Q: The target is an HTH asnC-type domain-containing protein from Pseudomonadota.

Target sequence: MSKFPNGFDEIDRQLLNLLQKNNRLSADVLAQEVATSRSSIQRRLQKIRASGLIEAEIAVISPNLIDQKILAIVEVKLLNVRSDLLDDFRKLVNSHDDVQQCYYINGDTDFFIIISANDLKSYEQFSRRIFADNPNVDRYESSIVAGRYKVGLQVPIV

Starting minibinder: GVEVVQTRTNEDVGMEKITRFEFVKDEDGNDIMKFFLFVYYKGRRVMSLPMIKDVTEMSEEEQEEYREEILEIFDLFFEDMIGLYRRKAAQ

Here is the predicted structure of the unmutated complex.
Amino acid sequence: MSKFPNGFDEIDRQLLNLLQKNNRLSADVLAQEVATSRSSIQRRLQKIRASGLIEAEIAVISPNLIDQKILAIVEVKLLNVRSDLLDDFRKLVNSHDDVQQCYYINGDTDFFIIISANDLKSYEQFSRRIFADNPNVDRYESSIVAGRYKVGLQVPIV
Amino acid sequence: GVEVVQTRTNEDVGMEKITRFEFVKDEDGNDIMKFFLFVYYKGRRVMSLPMIKDVTEMSEEEQEEYREEILEIFDLFFEDMIGLYRRKAAQ
């Protein structure tokens, strides 16, 4: 695999794909799934975690337990994308836990931002402060998510 | 059920707000409020906020207070957009 990091093999690839589906699989279960020893799995996982290949291990909370939670998709166009001002906006958005995701894109707008807010009032206050009152924001578009059908960050490793 | 549609326009910046409110009963007999805010800038939609609330356990007074609160927040979103786009119109 020309793009797979040196020092990792087919078993490591299979482990990474399994962990992306369920990060709580035991070494015994992983060993059975990829047909190797428990000690081999433990050694490989130690190497994988030390390498930085796994950026985060997080829990995804079920929306069925939080029916009043606002999830909004915001597209933002900046007036000025000079590198220092772009960095300022990125740092501003990233400094808020309300921002679930932020992507700099090459399209009609500059950013796609996913925001989680407790209620509509808090979302209005956040969006006003970060976007509407921001002098470097040319325009923004806001849509409330009506349904979450597939939520994940999986990167299939072939 | 009850359906109300309101339209408000700001001619200075070419901005329009459409608010829709519905009060219905679902299949289980629950009292459901549905709110929709749409904001347009020169005919292009720039905001879409659907809100749905089960108000079955609210008194009629609580229901009216909730309805007014949501509609007031919708007005704040509209004013936010007017402020932003007023800067654009002045350039």

A: All structures and changes in binding described here are predicted, not measured.

Q: How does binding respond to D80→E in the binder's helix?

A: Predicted binding is greatly impaired. Both side chains lie against target R128, near the like-charged E124. The longer glutamate adds hydrogen bonds to target S127 and Y140 and touches A132, so the contacts do not explain the loss.

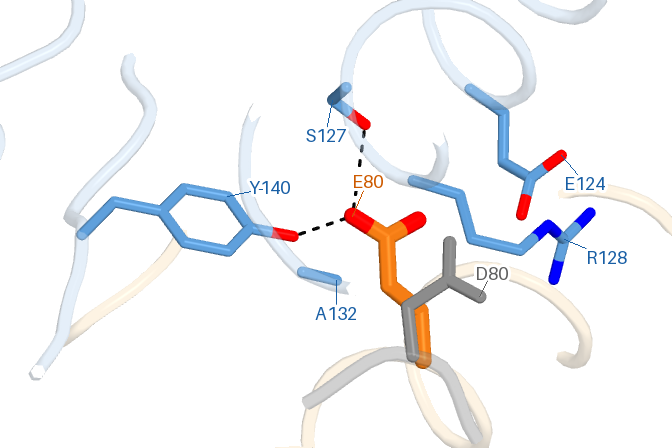
D80→E, with the old side chain gray, the new one orange, and target E124, S127, R128, A132 and Y140 blue. Dashes in these pictures mark polar contacts in a single prediction; a bond that most other predictions lack is treated as absent in the text.

Q: Is R45→N, in the binder's fourth strand, worth keeping?

A: Not especially; predicted binding barely changes. Either residue only grazes target E141, so the positive charge seems to contribute little in this pose.

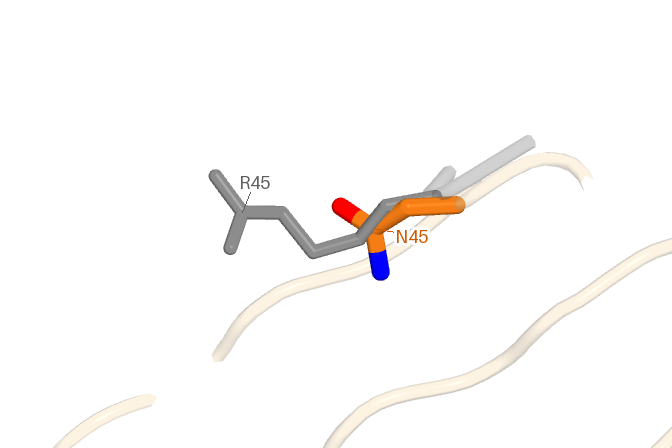
R45→N, with no target residue close enough to draw.

Q: Is L49→I, on the same strand, a downgrade?

A: No, a predicted upgrade, and it carries forward. Both residues rest against target I144. Isoleucine's branching near the backbone suits strands, which may help, though the contacts show no difference.

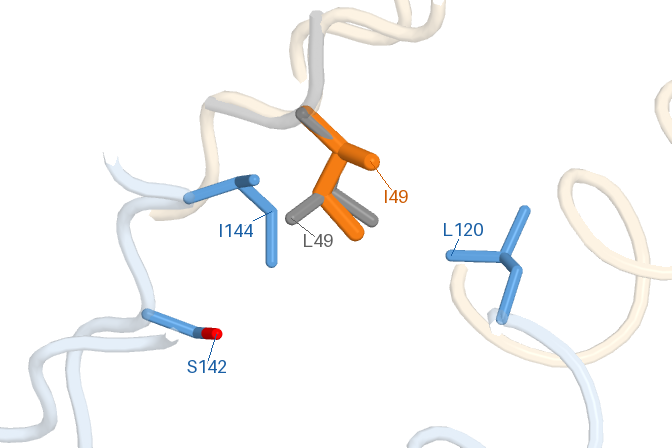
L49→I beside target L120, S142 and I144.

Q: How does M33→E/L84→K/A89→R compare with the best design so far?

A: It falls far short, with no reliable binding pose predicted. Binder M33, in the third strand, and A89, in the helix, had no lasting contact, while L84 lay against target Y140. Putting a charge in that hydrophobic contact may hurt, but no substitution is isolated.

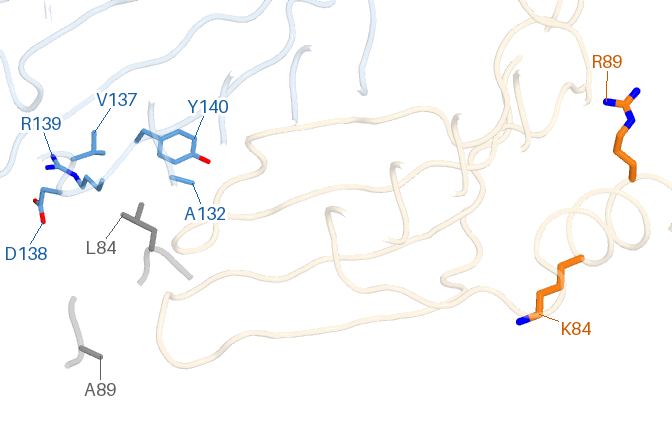
L84→K/A89→R laid onto the earlier pose, near target A132, V137, D138, R139 and Y140.

Q: Does R44→L/I49→V/F77→P bring stronger binding?

A: No, predicted binding weakens sharply, and the pose becomes uncertain. On the binder's strand, R44 formed a salt bridge with target E141 and I49 touched I144; on its helix, F77 sat against target L120, Y123 and E124. Leucine cannot form that bridge, valine is smaller, and proline disrupts helices, so each could contribute.

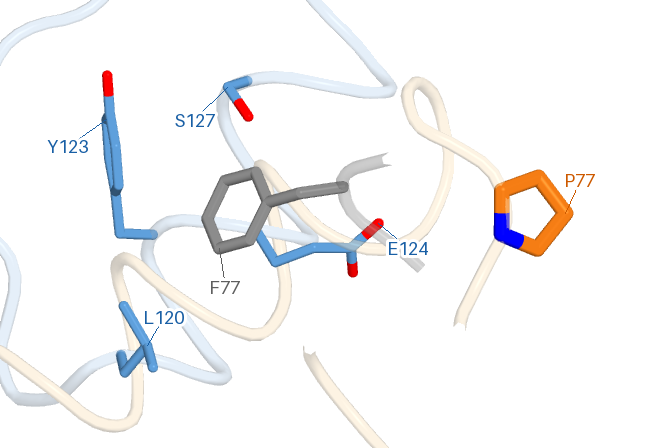
F77→P laid onto the earlier pose, near target L120, Y123, E124 and S127.

Q: R87→Y, late in the helix: good idea or bad?

A: Bad by prediction; binding drops. Arginine hydrogen-bonds to the backbone of target A132, whereas tyrosine finds no stable partner. A new contact between binder Y85 and target R139 apparently does not compensate.

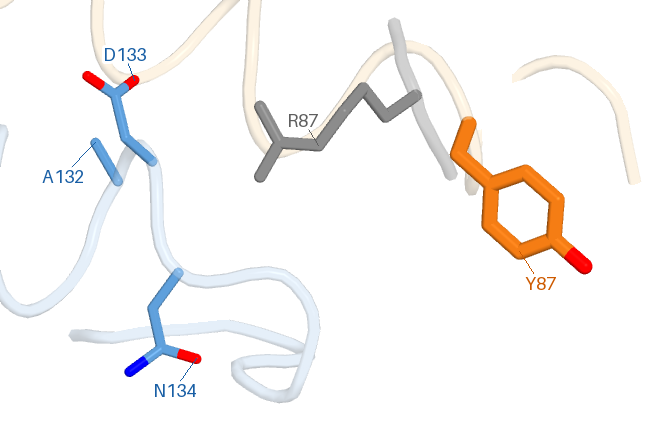
R87→Y near target A132, D133 and N134.

Q: What is the outcome of V46→G/I49→F/F77→M?

A: Modelled binding is impaired. Binder G46 keeps the backbone bond to target S142, M77 keeps the phenylalanine's partners, and F49 reaches beyond I144 to L120, Y123 and S142. However, binder M51 loses target I70 and D80 loses A132. Glycine may loosen the strand, or the bulkier F49 may displace its neighbours.

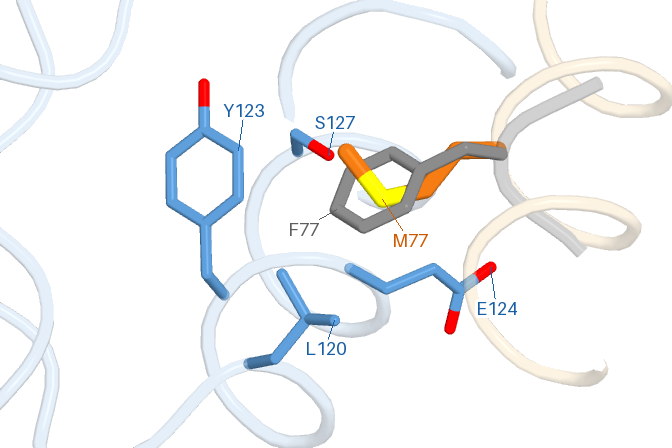
F77→M beside target L120, Y123, E124 and S127.

Q: Would M47→Y/F77→H/L84→M be worth adopting?

A: No, predicted binding declines steeply. Binder Y47 and M84 touch more of the target strand around Y140, but the more polar H77 loses target L120. The backbone bonds from binder V46 to S142 and S48 to I144 vanish, as does the R44 bridge to E141. Broader side-chain contact seems a poor trade for strand pairing.

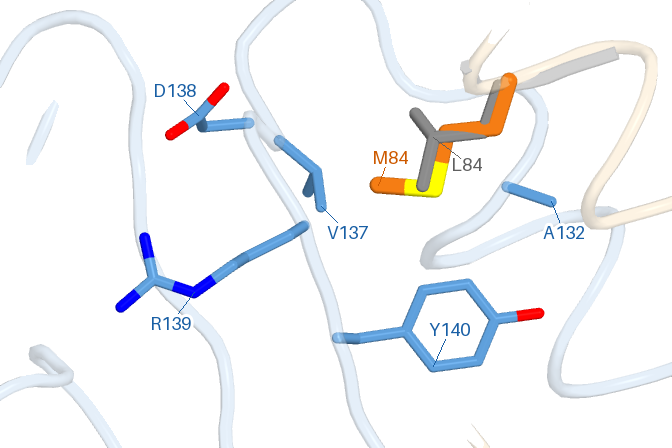
L84→M near target A132, V137, D138, R139 and Y140.

Q: Should Q63→R count as a downgrade?

A: No, it is predicted to be a lateral move. This binder helix position stays out of the interface with either side chain.

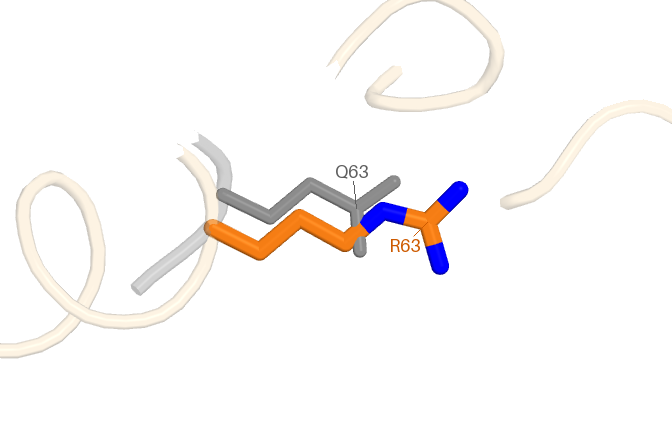
Q63→R, with no target residue within drawing range.

Q: How does K42→N/P50→S/A89→R compare in affinity?

A: It is predicted to outperform the best design so far and replaces it. Binder positions 42, in a loop, and 89 hold no lasting contact before or after. P50 merely leaned on target I144, whereas S50 forms backbone hydrogen bonds with S142 and I144.

The pose shifts too. Binder V46 pairs with target Y140 instead of S142, M47 leaves S142, R44 moves from E141 to D138, and R45 takes over the bridge to E141. Serine supplies the backbone NH that proline lacks, plausibly allowing the new pairing, though its effect is not isolated.

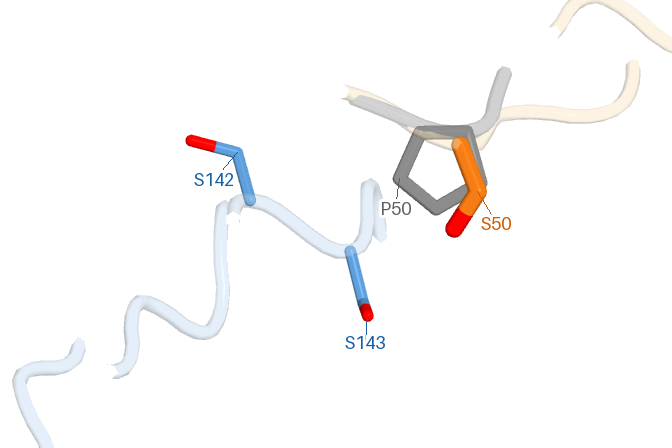
P50→S near target S142 and S143, with the old binder laid onto the new pose.

Q: Does Q6→E strengthen binding?

A: No, computed binding is about the same. Neither residue engages the target from the binder's first strand, and a new contact between binder L76 and target K121 makes no evident difference.

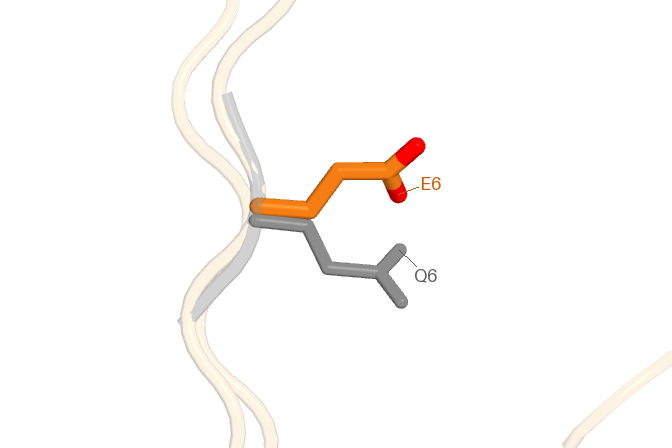
Q6→E, with no target residue near enough to show.

Q: Is D12→K/E68→K/M81→I a good idea or a bad one?

A: Neither; predicted binding holds steady. The charge reversals, in a binder loop and the helix, lie outside the interface. I81 only brushes target Y140, where methionine sat firmly, while binder S48 and I49 gain contact with E141 and I144, perhaps offsetting that.

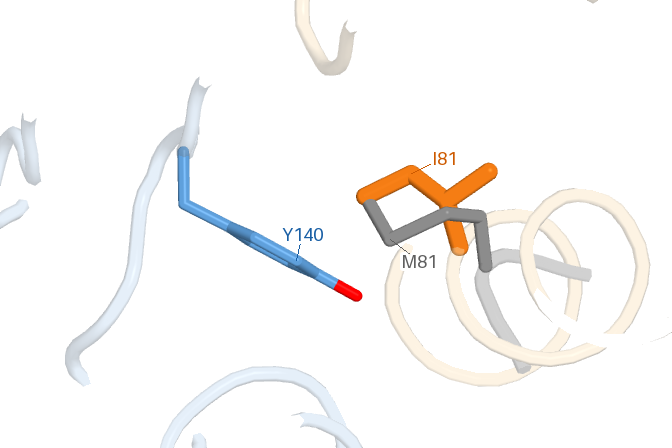
M81→I beside target Y140.

Q: What happens with S48→K/S50→R/L84→I?

A: Predicted binding is much poorer. Binder R50 retains the backbone bonds, and I84 touches target A132 as leucine did. K48, however, loses serine's hydrogen bond to target E141 and its backbone bond to Y140, without forming a salt bridge. Long side chains may crowd the paired strands, despite new contacts elsewhere.

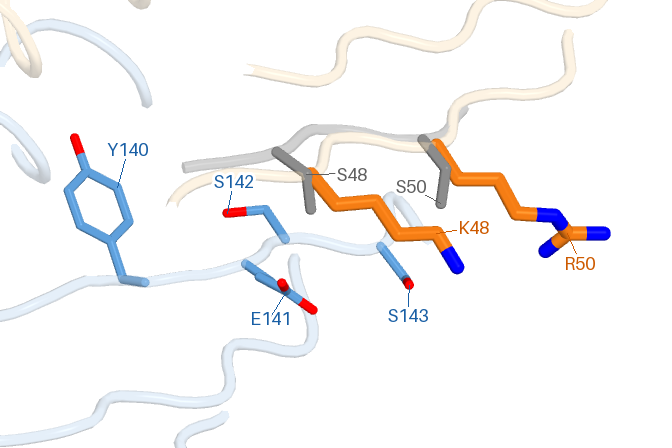
S48→K/S50→R along target Y140, E141, S142 and S143.

Q: Is K88→R, near the binder's end, worth keeping?

A: Not particularly; modelled binding hardly moves. Both hydrogen-bond to the backbone of target V137, and arginine's added bond to P135 brings no clear benefit.

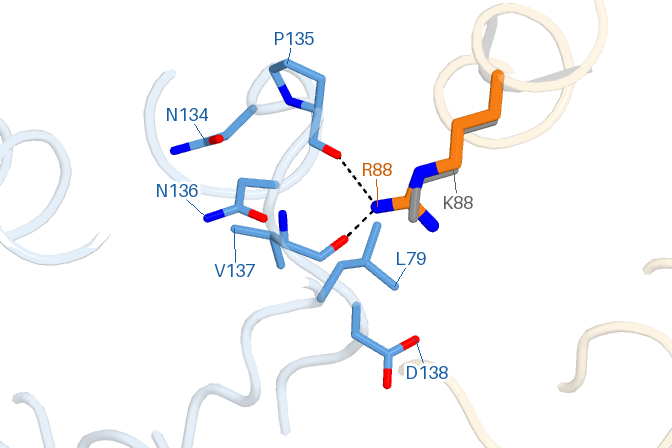
K88→R near target P135, V137 and D138.

Q: Is R44→T/M51→L/D80→S a step down?

A: Yes, a large predicted downgrade. Binder T44 loses the salt bridge to target D138, although K88 picks one up. L51 only skims target L120, where methionine met both L120 and I144. S80 replaces the bridge to R128 with hydrogen bonds to E124 and R128. Binder V46 and S48 also lose their pairing with Y140, so the cost may be shared.

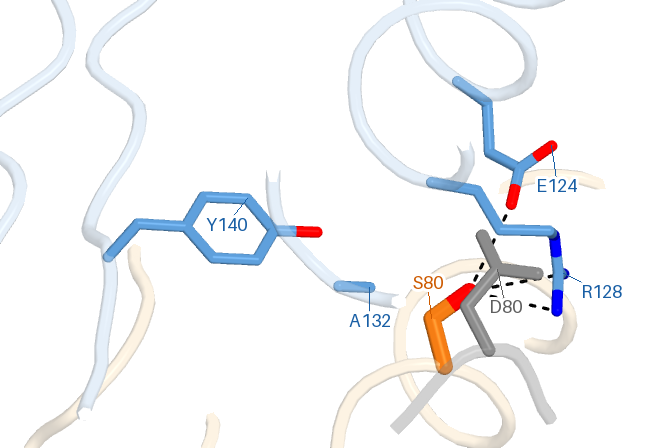
D80→S near target E124, R128, A132 and Y140.

Q: How does V46→H/S50→V/Y85→R compare?

A: It is predicted to fall short. Binder H46 touches target R139 but loses the backbone bond to Y140. V50 loses its bonds to S142 and I144, so a backbone NH alone does not ensure pairing. R85 trades a bond to the backbone of target D138 for a salt bridge with it, while R44 switches to D108. Weakened strand pairing is the likely cause.

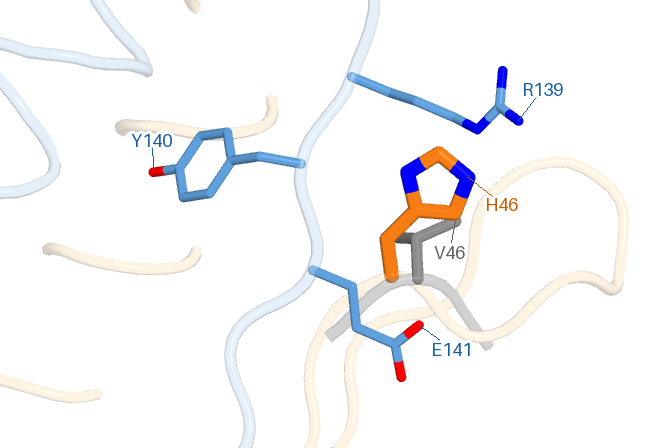
V46→H near target R139, Y140 and E141, with the old binder laid onto the new pose.

Q: Which design is best overall?

A: The one carrying K42→N/L49→I/P50→S/A89→R, which has a confidently modelled interface and is predicted to bind far better than the start.

Final sequence: GVEVVQTRTNEDVGMEKITRFEFVKDEDGNDIMKFFLFVYYNGRRVMSISMIKDVTEMSEEEQEEYREEILEIFDLFFEDMIGLYRRKRAQ

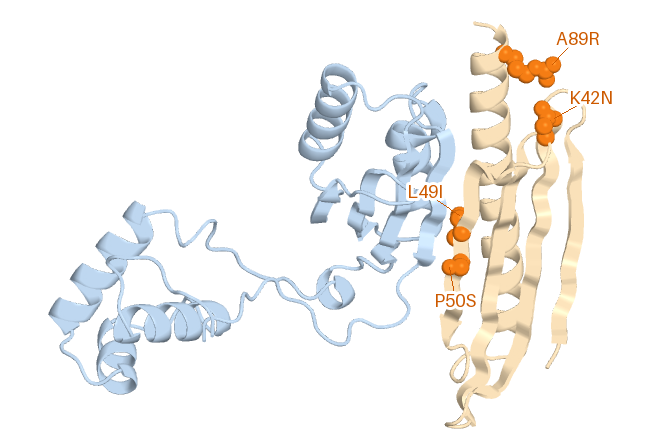
The final complex, target pale blue and binder pale orange, with side chains that differ from the start as orange spheres.

Q: What does this target want from a binder?

A: The predictions favor a strand that pairs with target Y140, S142 and I144 through binder V46, S48 and S50, with small serines at 48 and 50 and isoleucine at 49. Binder R44 and R45 complement the acidic D138 and E141.

They also favor hydrophobic cover: binder M51, I70, I73, F74 and F77 around target L120, M47 and M81 against Y140, and L84 against A132. At the polar edge, they prefer aspartate at 80 facing target R128, arginine at 87 reaching A132 and D133, and lysine or arginine at 88.

On single-substitution evidence, they disfavor glutamate at 80 and tyrosine at 87. Grouped substitutions suggest, less firmly, avoiding changes that disturb strand pairing, replace F77 or put a charge at 84. Extra contacts alone do not ensure better predicted binding.